The target is a 3-keto-disaccharide hydrolase domain-containing protein from Nitrospira.

Target sequence: MLVVFGMSVAGGEPHTFAVQRETQEEKEANLKKQATGGLFHKWTFDKDEINKPPAGFGGRSSDQAQPATWSVQPDETAPSRPNVLAVASSCTGCRQLLLAEGLDYEYPDVTVRFRGGDGAAAIGGIAFGAKDAANFYAGVVDLKGSTVQVIRVVDGREAVLAQAPVKLKPVDWHTLRVQRNTIISKDFIETFVDGTLVLSVEDQTLGLGQVGLLASGNSSLFFDSFHAVPLFSHRPLSAPAAY

The site spans a short helical segment, several strands and the neighbouring loops, with exposed hydrophobic side chains lying beside polar and charged ones. A 66-residue minibinder meets it mainly through its second and third helices.

Starting binder sequence: DDDDDDDDDEEEEEEELQILKKIVYEQGDEVAEYIIENFLDLLSQQPNKYFKKMIKNFKKFLLGDD

All structures and effects on binding described here are computed rather than measured, and may be mistaken.

At the start, binder helix 2 lays Ile35, Phe39 and Leu42 against a patch formed by target Phe40, Val229 and Phe232, while its Glu37 forms a salt bridge with target Arg235. On helix 3, Tyr50, Lys53, Met54 and Asn57 gather around target Thr36, and Phe58 and Phe61 reach target Phe40. Each round edits the running best and is judged against it.

## Round 1: K53Y

With K53Y, the binder is predicted to bind more weakly. Lys53, on helix 3, rests against target Thr36, whereas the tyrosine variant has no reliable modelled placement. A rigid ring may be harder to accommodate here than a flexible chain. The starting design remains the running best.

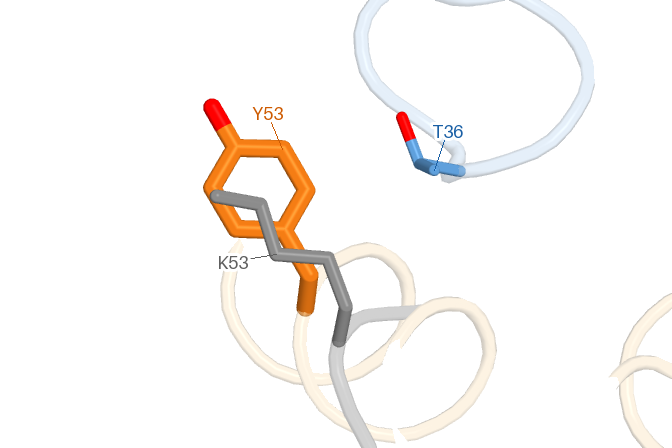
K53Y is overlaid on the earlier pose beside target Thr36, with the old side chain gray, the new one orange and the target blue. These views use one predicted model apiece and draw its polar contacts as dashes; the text goes by what most predictions agree on, which may be fewer bonds.

## Round 2: K53A

K53A leaves predicted affinity about the same. Alanine touches target Thr36 as lysine does, which suggests that neither the long chain nor its positive charge contributes much. The edit is not carried forward.

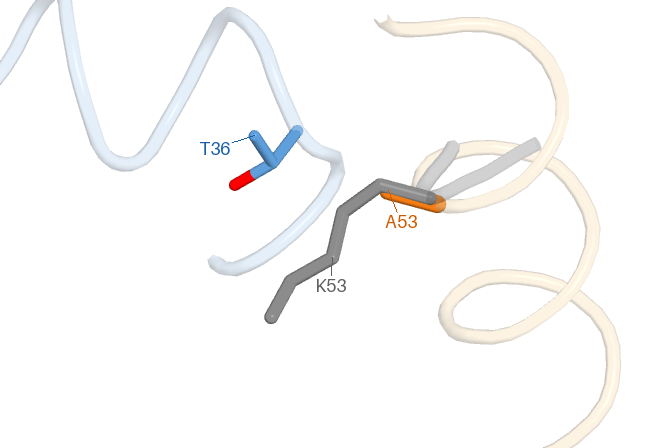
K53A is shown beside target Thr36.

## Round 3: Y34F and Q45H

Together, Y34F and Q45H give a predicted gain. On helix 2, Tyr34 only grazes target Asp109, Arg177, Gln179, Leu231 and Arg235; phenylalanine, lacking the hydroxyl, settles against Leu231. Farther along the helix, Gln45 has no lasting partner, but histidine meets target His234.

A nonpolar ring suits a leucine neighbour, and the two histidines add contact surface, so either edit could be responsible. Both enter the running best.

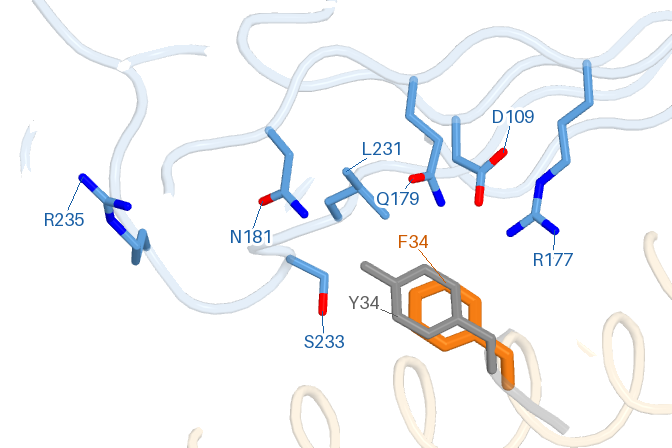
Y34F is shown among target residues including Asp109, Arg177, Gln179, Leu231 and Arg235.

## Round 4: V31Q

Predicted affinity increases with V31Q. Val31, on helix 2, lies against target Arg177. Glutamine keeps that contact and adds a hydrogen bond to target Thr111, while elsewhere binder Met54 picks up contact with target Ala35. The longer side chain probably helps by bringing an amide to a polar part of the site, where valine offers only hydrocarbon. The edit is kept.

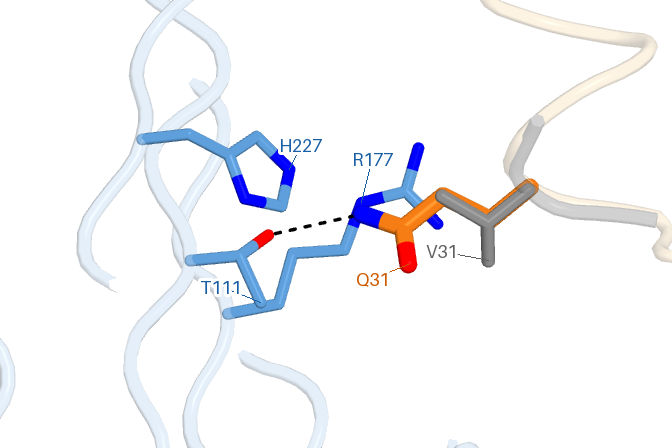
V31Q is shown with target Thr111, Arg177 and His227.

## Round 5: M54L

M54L brings a large predicted loss. Met54, on helix 3, fits against target Ala35 and Thr36, and with leucine the binder's position becomes uncertain. Both residues are hydrophobic, so shape is the likely issue: branched leucine may not fit where slender, flexible methionine does. Met54 stays.

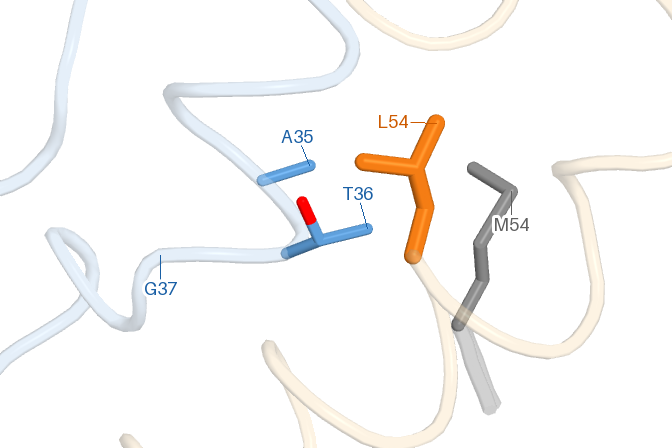
M54L is shown with target Ala35, Thr36 and Gly37.

## Round 6: Y50R and N57L

The pair Y50R and N57L is expected to hurt considerably. In the running best, Tyr50 covers target Ala35 and Thr36, while Asn57 hydrogen-bonds to the Thr36 backbone and touches target Gly37. The variant yields no dependable complex.

Arginine replaces an aromatic face with a charged chain, and a leucine side chain cannot make the hydrogen bond. Either change to helix 3 could account for the loss, and neither is kept.

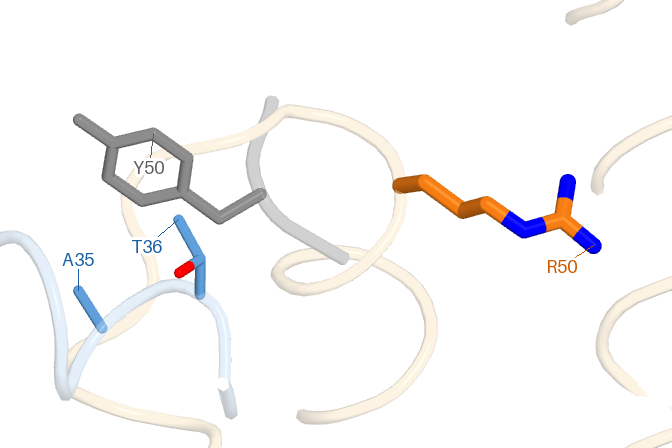
Y50R is overlaid on the earlier pose near target Ala35 and Thr36.

## Round 7: Y50D

The Y50D variant is predicted to bind much more weakly. It gives up the ring that lies on target Ala35 and Thr36, and cannot be placed with confidence. Aspartate is short and costly to strip of water, which plausibly makes it a poor partner for those methyl-bearing side chains. Tyr50 is retained.

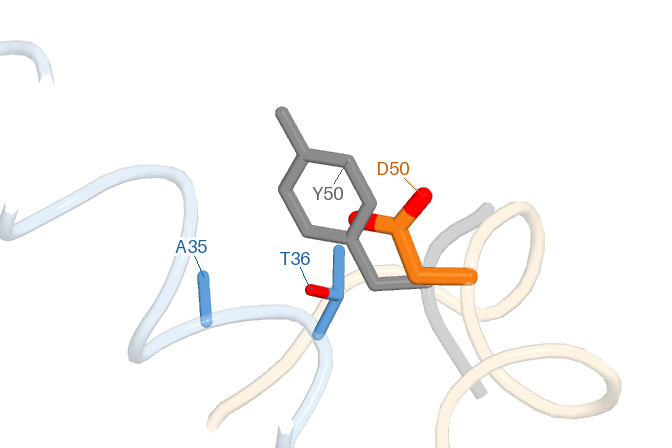
Y50D is shown near target Ala35 and Thr36.

## Round 8: E37R and D65Q

Predicted affinity decreases when E37R and D65Q are made together. By this stage Glu37, on helix 2, no longer holds its initial salt bridge steadily, and arginine finds no regular partner either. In the binder's tail, Asp65 brushes target Lys47, while glutamine makes no persistent contact.

These marginal contacts explain little. Both edits make the binder less negative, which might reduce its attraction to target Arg235 and Lys47. The pair is dropped.

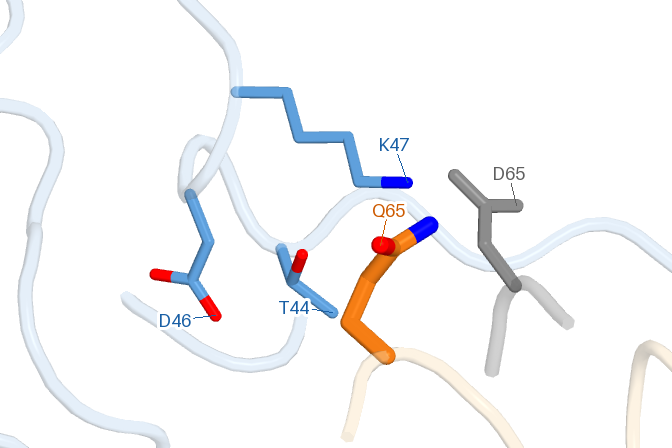
D65Q is shown near target Thr44, Asp46 and Lys47, with the old binder overlaid on the new pose.

## Round 9: F61W

A large predicted loss follows F61W. Phe61, on helix 3, nestles among target Phe40, His41, Lys42, His227 and Val229, and its backbone hydrogen-bonds to Lys42. With tryptophan, no convincing bound arrangement emerges. The space seems to suit a single ring and may be too tight for the larger indole. The running best keeps Phe61.

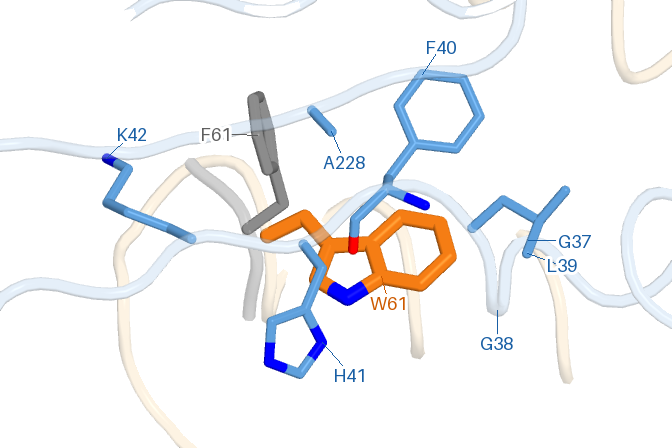
F61W is overlaid on the earlier pose among target residues including Phe40, His41, Lys42 and Ala228.

## Round 10: K53H

K53H is expected to hurt binding. Histidine still touches target Thr36, so the contacts alone do not explain the result. Since alanine is tolerated and both tyrosine and histidine are disfavored, this position may have trouble housing a ring. Lys53 stays.

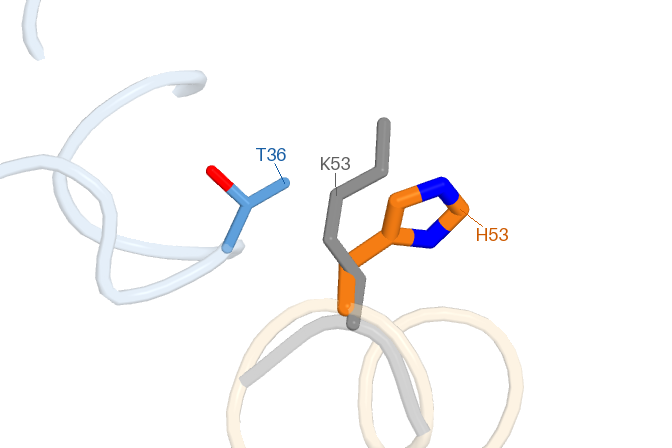
K53H is shown beside target Thr36.

## Round 11: N38F

With N38F, predicted affinity decreases sharply. Asn38, on helix 2, hydrogen-bonds to the backbone of target Pro230 and Phe232 and leans on Leu231 between them. The phenylalanine variant has no well-defined position on the target. Although these target residues are hydrophobic, their backbone presents polar groups, and a phenyl ring would probably crowd them while leaving them unpaired. The edit is discarded.

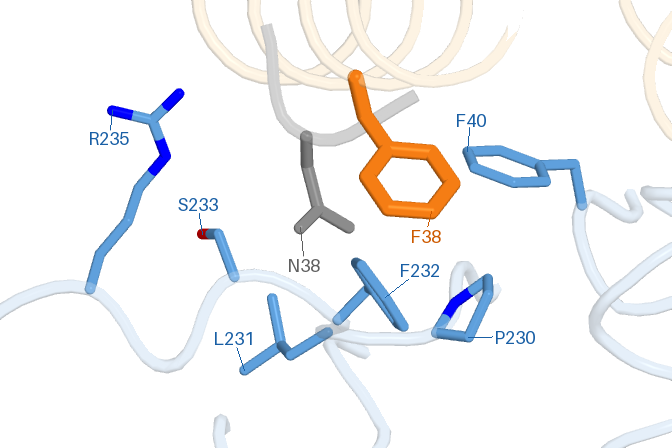
N38F is overlaid on the earlier pose near target residues including Phe40, Pro230, Leu231 and Phe232.

## Round 12: Y50G and M54Q

Carrying Y50G and M54Q, the binder is predicted to bind far more weakly. Both original residues cover target Ala35 and Thr36, and without them the modelled complex is unreliable. Glycine removes the ring and can loosen a helix, while glutamine puts a polar amide in place of a nonpolar thioether. Their effects cannot be separated, though rounds 5 and 7 suggest that each position is sensitive. Neither edit is carried forward.

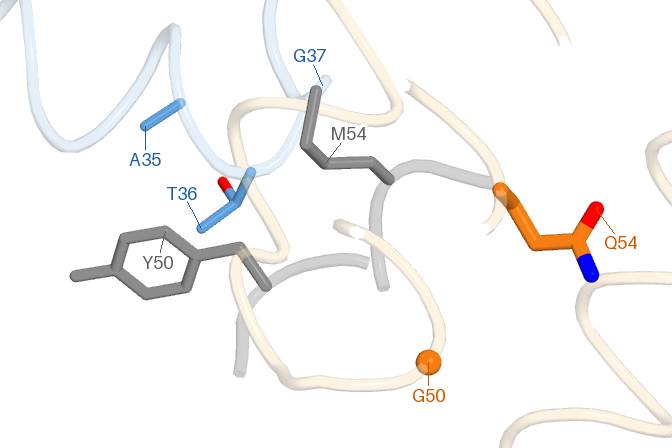
Y50G and M54Q are overlaid on the earlier pose beside target Ala35, Thr36 and Gly37.

## Round 13: D41M

The D41M variant is predicted to bind more tightly. Asp41, on helix 2, scarcely reaches target Phe232, whereas methionine lies against it. A flexible, sulfur-containing chain is a good partner for an aromatic ring, and probably extends the hydrophobic contact made by neighbouring binder Leu42. The edit joins the running best.

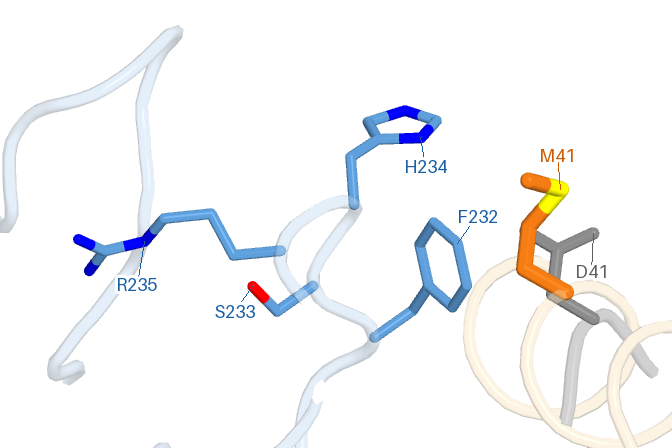
D41M is shown with target Phe232, Ser233, His234 and Arg235.

## Round 14: G64D

G64D makes no clear difference to predicted binding. Gly64, in the binder's tail, has no stable contact. Asp64 makes a backbone hydrogen bond to target Lys42, and binder Asp66 gains a salt bridge with Lys42 and a backbone hydrogen bond to target Ser80. The cost of ordering a flexible tail and displacing water may offset these additions. Gly64 is retained.

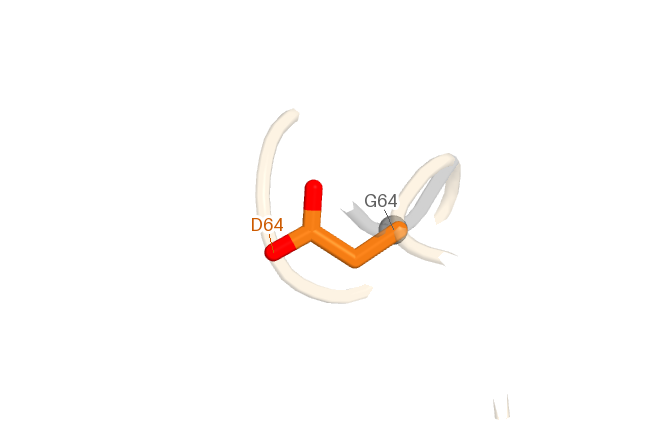
G64D is shown with no target residue close enough to be drawn.

## Round 15: F39M

F39M is expected to hurt substantially. Phe39, on helix 2, meets target Phe40, and the methionine variant finds no trustworthy placement. Methionine preserves hydrophobicity but lacks the flat, rigid face that this contact appears to need. Phe39 stays.

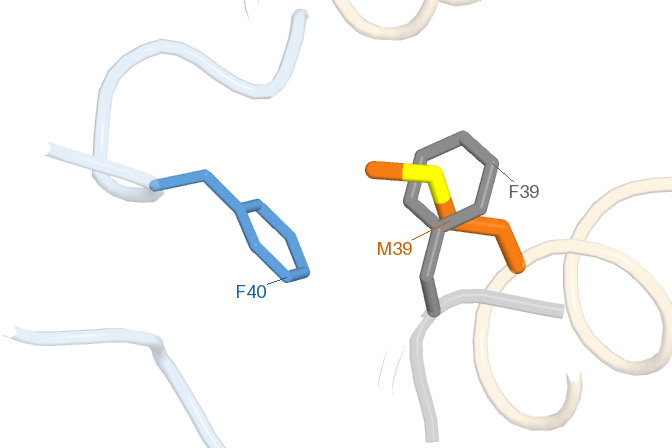
F39M is overlaid on the earlier pose beside target Phe40.

## Round 16: Q31M

Q31M produces a large predicted loss. Methionine maintains contact with target Arg177 but loses glutamine's hydrogen bond to target Thr111. Both valine and the similarly long methionine fare worse than glutamine, which points to the amide, more than reach alone, as the useful feature. Gln31 is kept.

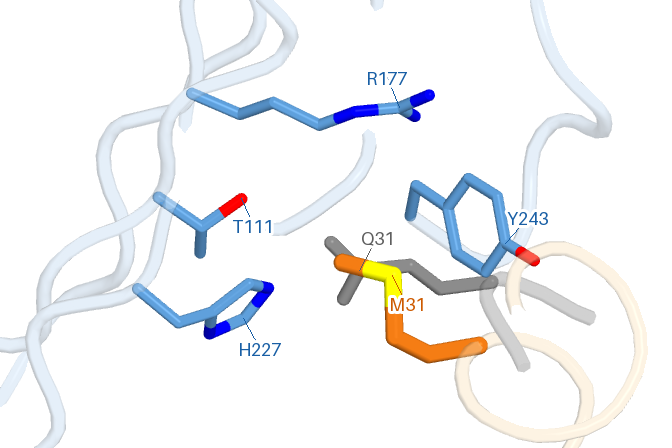
Q31M is shown with target Thr111, Arg177, His227 and Tyr243.

## The final design

The best design overall is the one from round 13, carrying V31Q, Y34F, D41M and Q45H, all on helix 2. It is predicted to bind much more tightly than the starting design, and its interface is modelled with confidence. In this complex, binder His45 lies against target Phe232 instead of His234, joining Met41 and Leu42 around that ring.

Final binder sequence: DDDDDDDDDEEEEEEELQILKKIVYEQGDEQAEFIIENFLMLLSHQPNKYFKKMIKNFKKFLLGDD

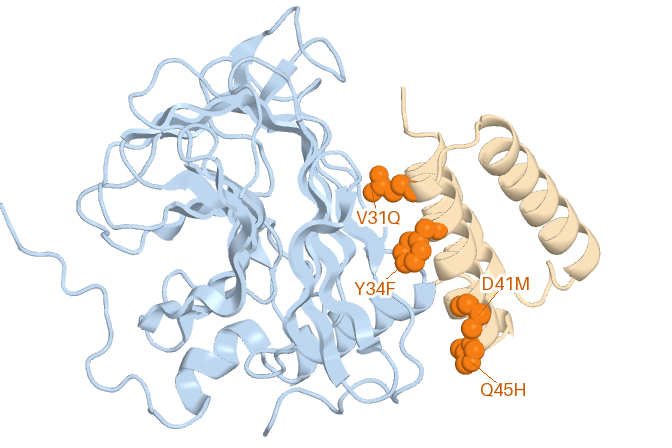
The final complex is shown with the target pale blue, the binder pale orange and the side chains changed by V31Q, Y34F, D41M and Q45H as orange spheres.

## What the target wants from a binder

The predictions favor a closely fitted hydrophobic face with amides at specific points. Binder Ile35, Phe39, Leu42, Phe58 and Phe61 cover the region around target Phe40 and Val229, with phenylalanine preferred over the alternatives tried at 39 and 61. Binder Tyr50 and Met54 supply a ring and an unbranched nonpolar chain for target Ala35 and Thr36. Near target Leu231 and Phe232, methionine is favored at binder position 41, as are Phe34 and His45, which are tested only as a pair.

Among the amides, binder Gln31 pairs with target Thr111, and Asn38 with the target backbone at Pro230 and Phe232. Binder Asn57 does likewise with the backbone of target Thr36, though its contribution is never isolated.

The predictions argue against nonpolar replacements at binder positions 31 and 38, rings at 53, a small charged residue at 50, and even seemingly conservative changes of shape at 39, 54 and 61. They also disfavor removing the negative charges at 37 and 65 together, while the extra polar contacts in the tail bring no expected benefit.